Minibinder substitutions against a GatB/YqeY domain-containing protein

The target is a GatB/YqeY domain-containing protein from Alphaproteobacteria.

Target sequence: MRDVMRDRINAALRAAQDAGDKRRCATLRLVQTAVKDRESAARENGKDGINGDEVIDILQKMVRQRDESAADFENSGKLDLAEQERTEQAIIREFLPEQLNEDEVRSACEETVREIEAHGLRDIGRCMNELKSRYPGQMDFVQASCVMRDMLRNGNNDNAGSEPVSEVDGKSAN

Starting binder sequence: MRRKLSKAEMQERFIRLAKEFDGNLERVLREFEREVEVDPDELVAVKEFAEEDYPEYLEVFFRR

In silico complex, binder last:
Amino acid sequence: MRDVMRDRINAALRAAQDAGDKRRCATLRLVQTAVKDRESAARENGKDGINGDEVIDILQKMVRQRDESAADFENSGKLDLAEQERTEQAIIREFLPEQLNEDEVRSACEETVREIEAHGLRDIGRCMNELKSRYPGQMDFVQASCVMRDMLRNGNNDNAGSEPVSEVDGKSAN
Amino acid sequence: MRRKLSKAEMQERFIRLAKEFDGNLERVLREFEREVEVDPDELVAVKEFAEEDYPEYLEVFFRR
């Protein structure tokens, strides 16, 4: 199933072009290129392309990158550049569902660990799959896995484990 | 050593360097080629992207 997300992004780019909003155009074109990169990589691995969850992963990575850049610019005293990073980030967030804040992410992770009765790091794959099912696209799952890993390590035992099939392309690979 | 990047990653990195060095193309190119495995065609493409989509972050060289 081709997701609606690509159509929304394409329509938004067209509207930004009509409005002469150059920053918005540049940001959305970069999103399009990132989606095409991921589609090409998927085809090299024998897949038909990518689905809507994978588009959301791309957007989340781009948001995270702009968080990091904004912090770097703030630490360097370049406040106007930090604000520009946040403007681009806000444009990208328009295509994501409402995001959980840090406290909400932590609470969601705790609830998930508790409900599936996870005992340690060997269960992180199950925990992450459940979290993604409950909160599709509502958090940065790379960051959430760090929170989850800390909970599983601090809570009980550190059974480094078996991680059977995990999310295949959830990392920041190409 | 140098990293092989996707097209979007090259674009993102190039623009980030342009912002860091105030669009000084000589410095941007030097740092970009130090970090990124790129051939001449790829370099032309990323420069064209920057000229089209991020002209306000490029200095004298791209303004001709």

All structures and binding outcomes here are computed predictions, not measurements.

1. Q: Gln11, in the binder's first helix, rests against the target's Leu30. Does Q11I make the binder bind better? A: Yes, predicted binding goes up. Ile11 keeps the Leu30 contact, and the binder's Phe49 gains one with the target's Arg29. A hydrophobic side chain probably suits the neighbouring leucine better than a polar amide does. Q11I is carried forward in the running best.

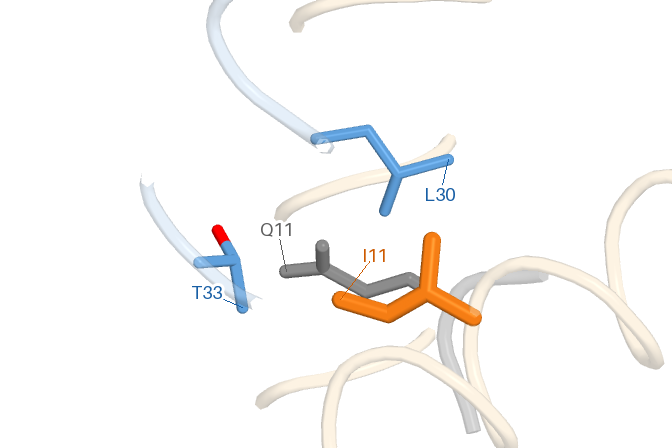
Q11I beside the target's Leu30 and Thr33, with the old side chain gray, the new one orange and target residues blue. These views use one predicted model apiece and draw its polar contacts as dashes; the discussion ignores those that don't recur across predictions.

2. Q: The binder's Glu9 forms a salt bridge with the target's Lys61, and its Glu20 has a backbone hydrogen bond with Lys78. Both sit in helix 1, while Tyr54, in a binder loop, touches the target's Ala26. Which way does E9S/E20Q/Y54A shift affinity? A: Downward; predicted affinity drops sharply, and the mutant is discarded. No reliable binding pose emerges. Losing the charge pair or the aromatic ring could matter, but their effects cannot be separated here.

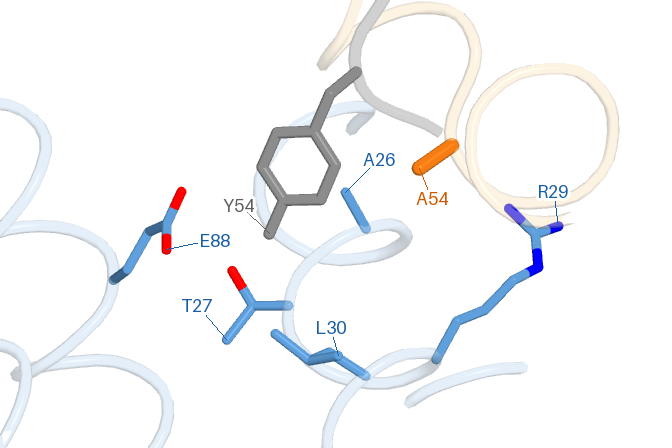
Y54A laid onto the earlier design's pose, near the target's Ala26, Thr27, Arg29, Leu30 and Glu88.

3. Q: Lys19 in binder helix 1 lies against the target's Phe73 and Leu81 and pairs with its Glu85. Does the K19F mutant bind less well than the running best? A: Yes, it is predicted to bind far less well. Phenylalanine still touches Phe73 and Leu81, but the salt bridge disappears, and the binder's Arg16 loses contact with Phe73. Lysine stays, and probably fits because it offers both a hydrocarbon stem for packing and a positive tip for the nearby acid.

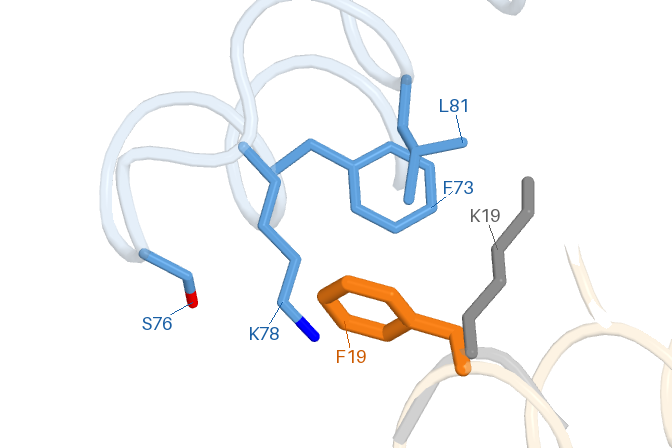
K19F with the old binder laid onto the new pose, near the target's Phe73, Ser76, Lys78 and Leu81.

4. Q: In binder helix 1, Ala8 meets the target's Thr33, Ala34 and Asp37, and Glu9 pairs with the target's Lys61. The binder's Arg16 hydrogen-bonds to Ser69, pairs with Asp72 and touches Phe73. How does A8I/E9I/R16F alter the interaction? A: The predicted interaction is greatly diminished, so the running best stands. The mutant cannot be placed on the target with confidence. Hydrophobic side chains cannot replace the salt bridges, a plausible cause, though no single substitution can be blamed.

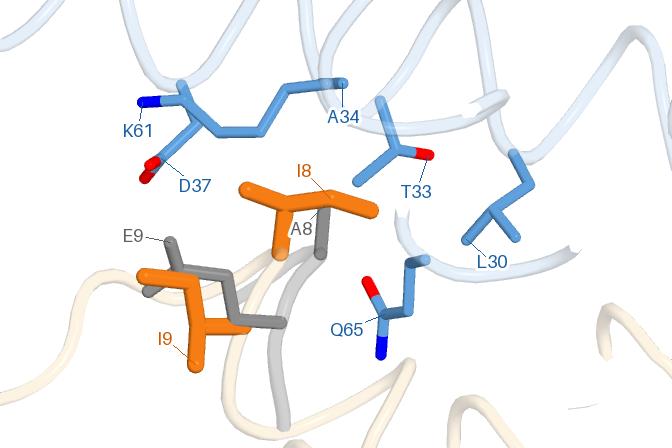
A8I and E9I near the target's Thr33, Ala34, Asp37, Lys61 and Gln65.

5. Q: The binder's Ala8 sits against the target's Thr33 and Ala34, with a backbone hydrogen bond to Asp37. Does A8Y improve binding? A: No, predicted binding stays about the same. Tyrosine keeps those contacts, reaches the target's Leu30 and Met62, and hydrogen-bonds to its Gln65. Elsewhere on the binder, Tyr57 gains contact with Leu81, but Glu9 loses its bridge to Lys61 and Glu12 its packing against Leu30. The gains and losses may cancel, and alanine is retained.

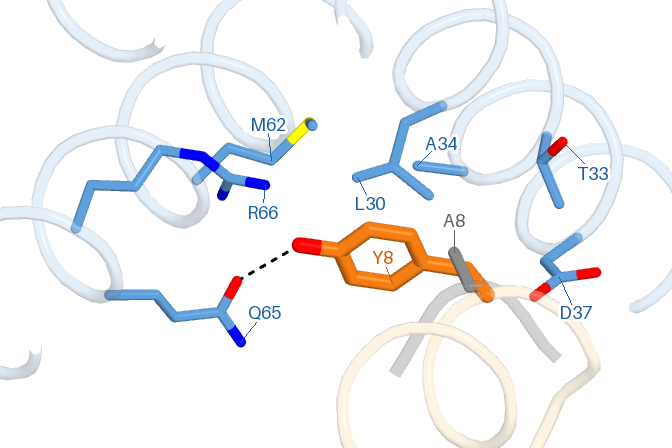
A8Y among the target's Leu30, Thr33, Ala34, Asp37, Met62 and Gln65.

6. Q: Glu56, in binder helix 4, only grazes the target's Arg23. In which direction does E56D move affinity? A: Downward; affinity is expected to fall steeply, so glutamate stays. Aspartate carries the same charge on a shorter side chain and makes only marginal contact with the target's Lys22 and Arg23. These contacts do not explain so large a loss.

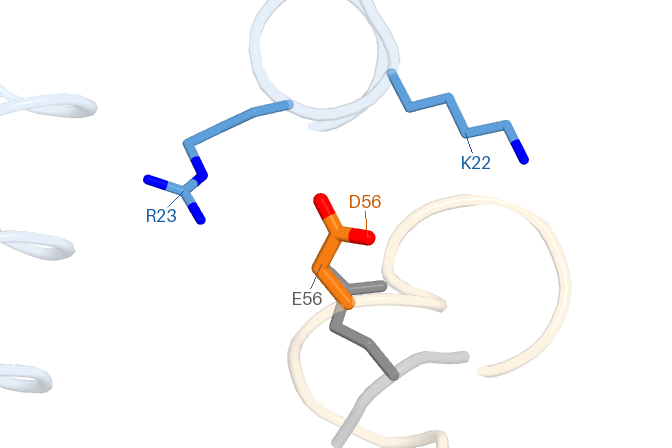
E56D near the target's Lys22 and Arg23.

7. Q: Ser6, in the loop before binder helix 1, hydrogen-bonds to the target's Asp37. The binder's Arg16 engages Ser69, Asp72 and Phe73, and its Glu20 has the backbone bond with Lys78. Does S6R/R16D/E20D bind less well than the running best? A: Yes, modelled binding is weaker, and the mutant is set aside. The binder adopts a different pose, in which none of the new residues holds a stable target contact. Repulsion between the new Asp16 and the target's Asp72 may contribute, but that substitution is not isolated here.

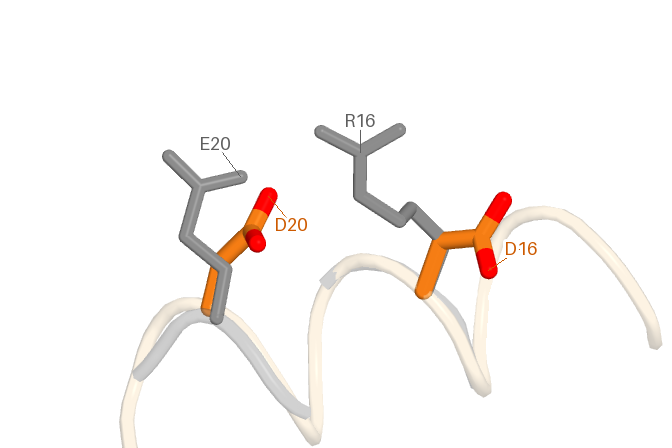
R16D and E20D with the old binder laid onto the new pose and no target residue close enough to draw.

8. Q: In binder helix 3, Phe49 lies against the target's Arg29 and Leu30, while Asp53 touches Ala26 and forms a salt bridge with Arg29. The binder's Glu56 skims Arg23. What does F49L/D53A/E56A do to the interaction? A: It greatly weakens the predicted interaction and is not kept. Leu49 and Ala56 have no lasting target contact, and Ala53 hardly reaches Ala26 and Arg29. The binder's Tyr54 picks up Leu30, but its Ser6 loses the hydrogen bond to Asp37. Together, the smaller side chains probably leave the patch around Arg29 poorly covered.

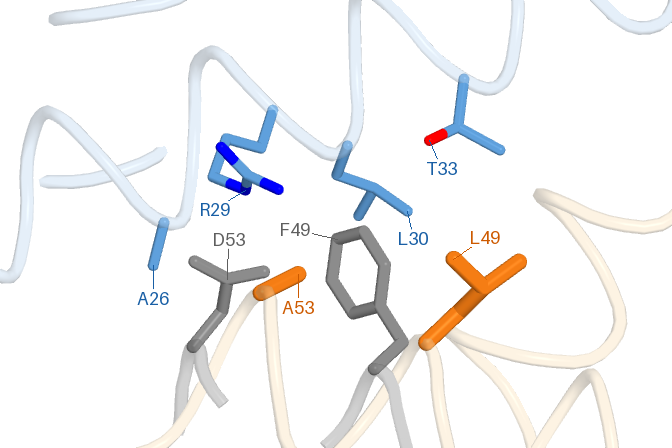
D53A and F49L near the target's Ala26, Arg29, Leu30 and Thr33.

9. Q: The binder's Lys19 spans the target's Phe73, Leu81 and Glu85. Does K19G make binding stronger? A: No, predicted binding is far worse, and lysine remains. No dependable pose is found. Glycine has no side chain to supply either packing or charge, and its flexibility may also destabilize helix 1.

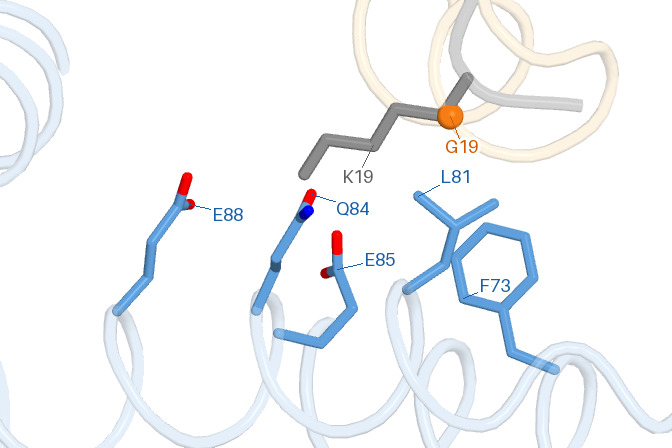
K19G laid onto the earlier design's pose, near the target's Phe73, Leu81, Gln84, Glu85 and Glu88.

10. Q: The binder's Glu12, in helix 1, touches the target's Leu30 and pairs with Arg66. Its Ala8 meets Thr33, Ala34 and Asp37, and its Tyr54 meets Ala26. Which way does A8G/E12Q/Y54L shift affinity? A: Downward; computed affinity falls a long way, leaving the running best unchanged. The pose is too uncertain to assign contacts. The mutant gives up a helix-favoring alanine, a charge and an aromatic ring at once, and any of these might contribute.

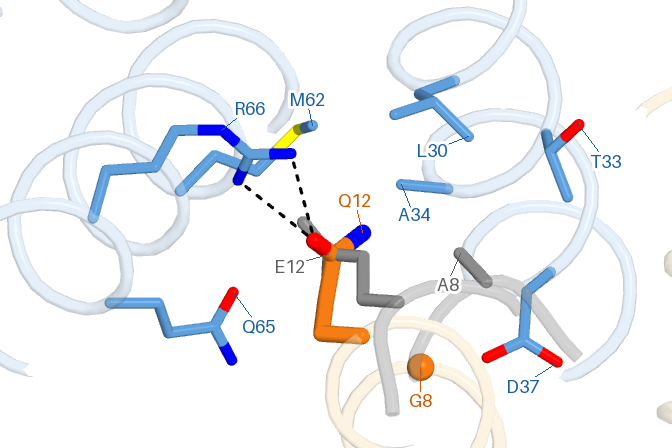
E12Q and A8G near the target's Leu30, Thr33, Ala34, Asp37 and Arg66.

11. Q: The binder's Ile11 presses against the target's Leu30. Does the I11V mutant bind less well than the running best? A: Yes, it is predicted to bind less well, so isoleucine stays. Valine still touches Leu30 but is one carbon smaller and likely fills the space less completely. Size seems to matter here along with hydrophobicity.

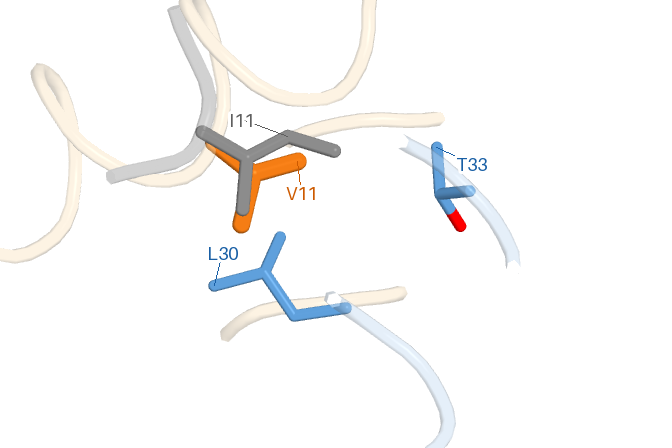
I11V beside the target's Leu30 and Thr33.

12. Q: Tyr54, in the loop between binder helices 3 and 4, rests on the target's Ala26. How does Y54W change the interaction? A: The modelled interaction is much diminished, and tyrosine is retained. Tryptophan finds no consistent target contact, and the pose shifts. The binder's Glu59 gains a salt bridge with the target's Lys22, but its Lys7, Arg16 and Phe49 lose their packing against Thr33, Phe73 and Arg29, respectively. The larger ring may not fit, displacing the binder as a whole.

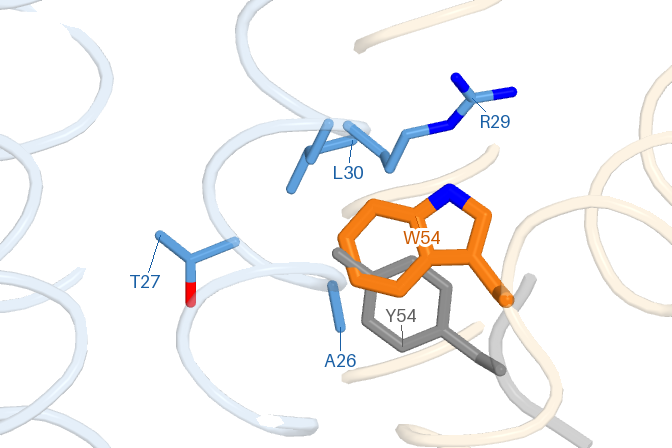
Y54W with the old binder laid onto the new pose, near the target's Ala26, Thr27, Arg29 and Leu30.

13. Q: The binder's Glu12 lies against the target's Leu30 and forms a salt bridge with its Arg66. Does E12A help binding? A: No, predicted binding is worse, and the substitution is dropped. Alanine loses the salt bridge and only brushes Leu30. This position apparently needs a side chain long enough to reach the target.

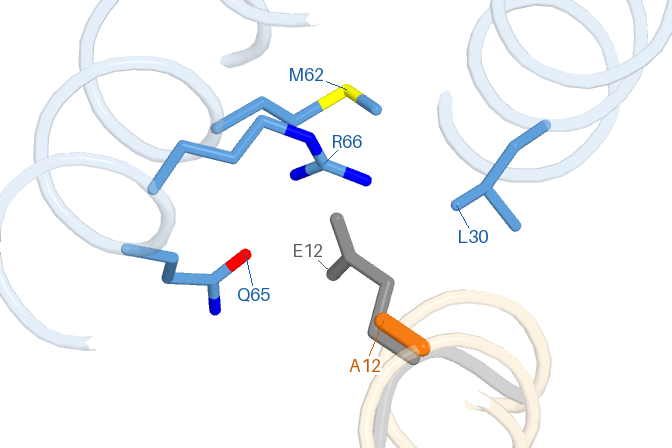
E12A near the target's Leu30, Met62, Gln65 and Arg66.

14. Q: Asp53 in binder helix 3 touches the target's Ala26 and Arg29, forming a salt bridge with the latter. In which direction does D53N shift affinity? A: Upward; affinity is predicted to rise. Asparagine keeps the Ala26 contact and hydrogen-bonds to Arg29. A neutral amide may be less costly to pull out of water than a carboxylate, while still giving the arginine a partner. D53N joins Q11I in the running best.

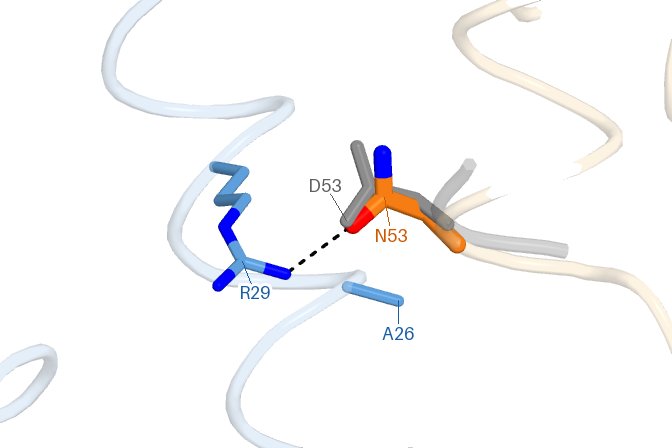
D53N beside the target's Ala26 and Arg29.

15. Q: The binder's Ala8 touches the target's Thr33 and Ala34 and has a backbone bond to Asp37, while its Glu12 and Lys19 pair with the target's Arg66 and Glu85. Does A8P/E12R/K19F bind less well than the running best? A: Yes, far less well by prediction, and it is not adopted. No trustworthy pose results. K19F is already costly alone. Proline, which lacks a backbone amide hydrogen, and an arginine facing Arg66 could add to the damage.

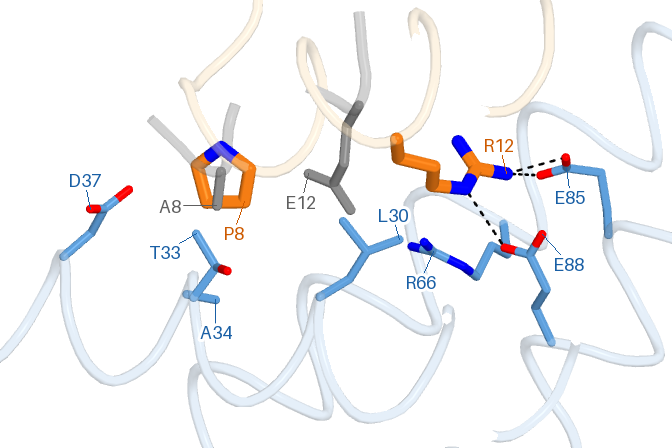
E12R and A8P near the target's Leu30, Thr33, Ala34, Asp37, Arg66 and Glu85.

16. Q: The binder's Ser6 hydrogen-bonds to the target's Asp37. Its Lys7, at the start of helix 1, touches Thr33 and has a backbone bond to Asp37, and its Glu12 meets Leu30 and Arg66. How does S6P/K7F/E12Y alter the interaction? A: The predicted interaction is enhanced. Pro6 rests against Asp37 without the hydrogen bond, and Phe7 keeps the contacts lysine made. Tyr12 gives up the salt bridge but lies against the target's Leu30, Gln65, Arg66 and Glu85, hydrogen-bonding to Ser69 and Glu85. That wider reach may help, and proline may steady the loop, but the credit belongs to the set. All three enter the running best.

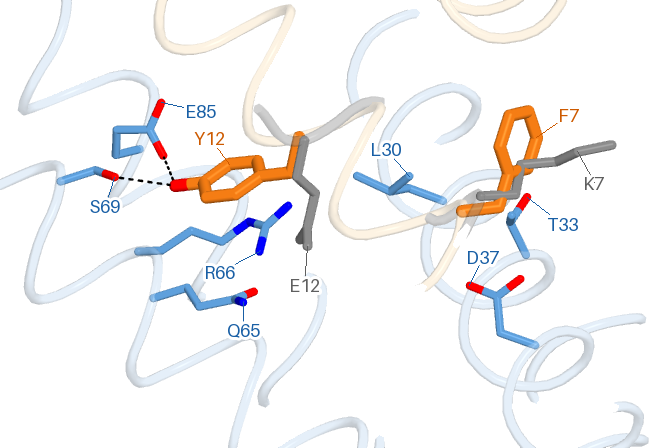
E12Y and K7F among the target's Leu30, Thr33, Asp37, Gln65, Arg66, Ser69 and Glu85.

17. Q: The binder's Arg16 touches the target's Ser69 and Phe73, with a hydrogen bond to Ser69 and a salt bridge to Asp72. Does R16K improve binding? A: No, computed binding is about the same, so arginine stays. Lysine loses the Phe73 contact but preserves both polar links, suggesting that a long, positive side chain is what counts.

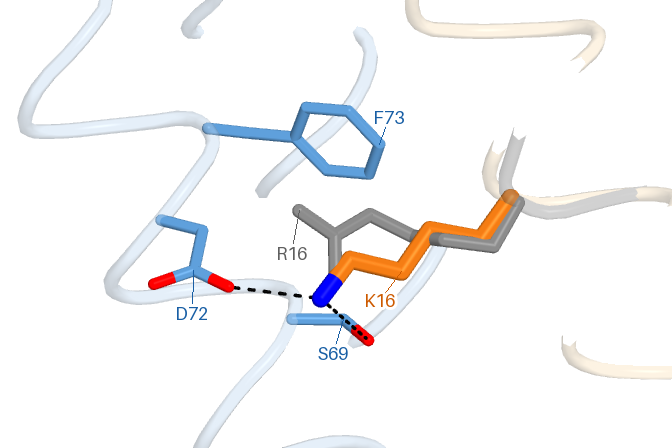
R16K beside the target's Ser69, Asp72 and Phe73.

18. Q: Asn24 lies in a binder loop and has no persistent contact with the target. Which way does N24D move affinity? A: Neither way; predicted affinity is essentially unchanged, and asparagine is kept. Aspartate does not engage the target either, so the added charge probably sits too far away to matter.

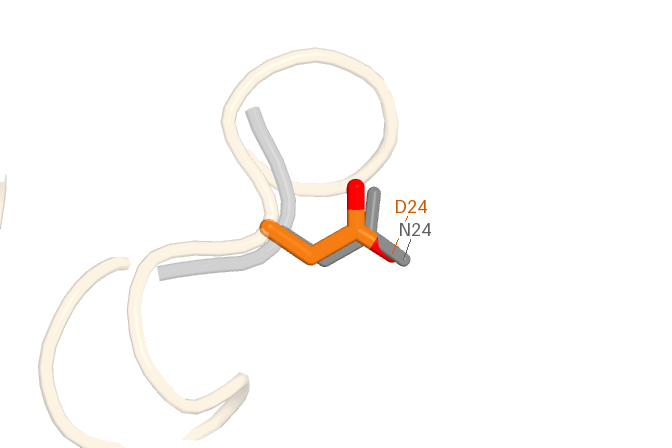
N24D, with no target residue close enough to draw.

19. Q: The binder's Phe7 meets the target's Thr33 and Asp37, its Ile11 touches Leu30, and its Asn53 touches Ala26 and hydrogen-bonds to Arg29. Does F7Y/I11L/N53E bind less well than the running best? A: Yes, it is expected to bind less well and is left behind. Tyr7 and Leu11 keep the same partners, while Glu53 forms a salt bridge with Arg29 but leaves Ala26. The binder's Lys19 gains a bridge to the target's Glu88, and its Phe49 loses contact with Arg29. Poorer packing may outweigh the new charge pairs, though the individual effects are unresolved.

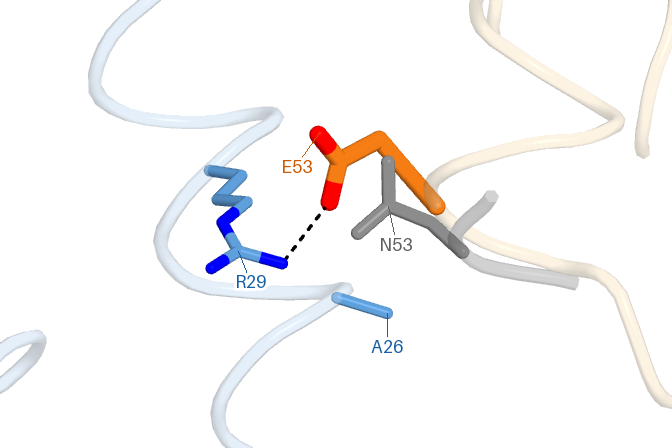
N53E beside the target's Ala26 and Arg29.

The best design overall is mutant 16, which carries S6P/K7F/Q11I/E12Y/D53N. It is predicted to bind far better than the starting binder, and its interface is modelled with confidence.

Final binder sequence: MRRKLPFAEMIYRFIRLAKEFDGNLERVLREFEREVEVDPDELVAVKEFAEENYPEYLEVFFRR

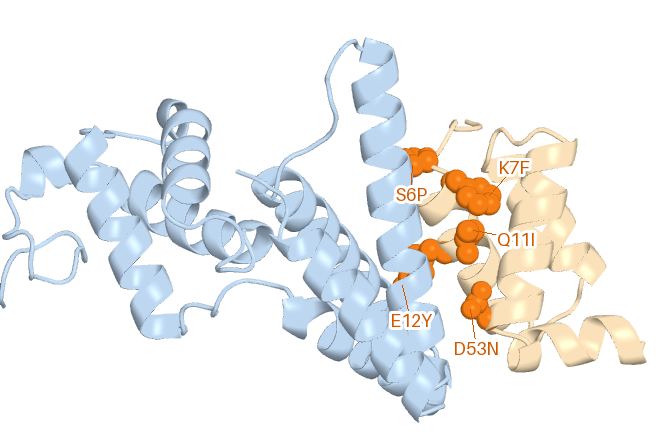
The whole final complex, with the target pale blue, the binder pale orange and side chains that differ from the start as orange spheres.

The predictions favor a binder whose first helix carries most of the interface. Near its start, Pro6 and Phe7, supported only as a set with Tyr12, sit by the target's Asp37, which takes backbone hydrogen bonds from binder positions 7 and 8. Alanine suffices at 8, and isoleucine at 11 suits the target's Leu30 better than glutamine or valine. Position 12 appears to need reach, which tyrosine provides through both packing and hydrogen bonds. Farther along, the predictions favor long, positive side chains: arginine or lysine at 16 for the target's Asp72, and lysine at 19 for its Phe73, Leu81 and Glu85.

A second patch sets the binder's Phe49, a neutral Asn53 and Tyr54 against the target's Ala26, Arg29 and Leu30, while the binder's Tyr57 meets Leu81 and Gln84. Glutamate is favored over aspartate at binder position 56, for unclear reasons. The predictions argue against removing the charge at 19, shrinking 11 or 12, placing tryptophan at 54, or stripping several contacts at once. An added salt bridge does not by itself ensure better predicted binding.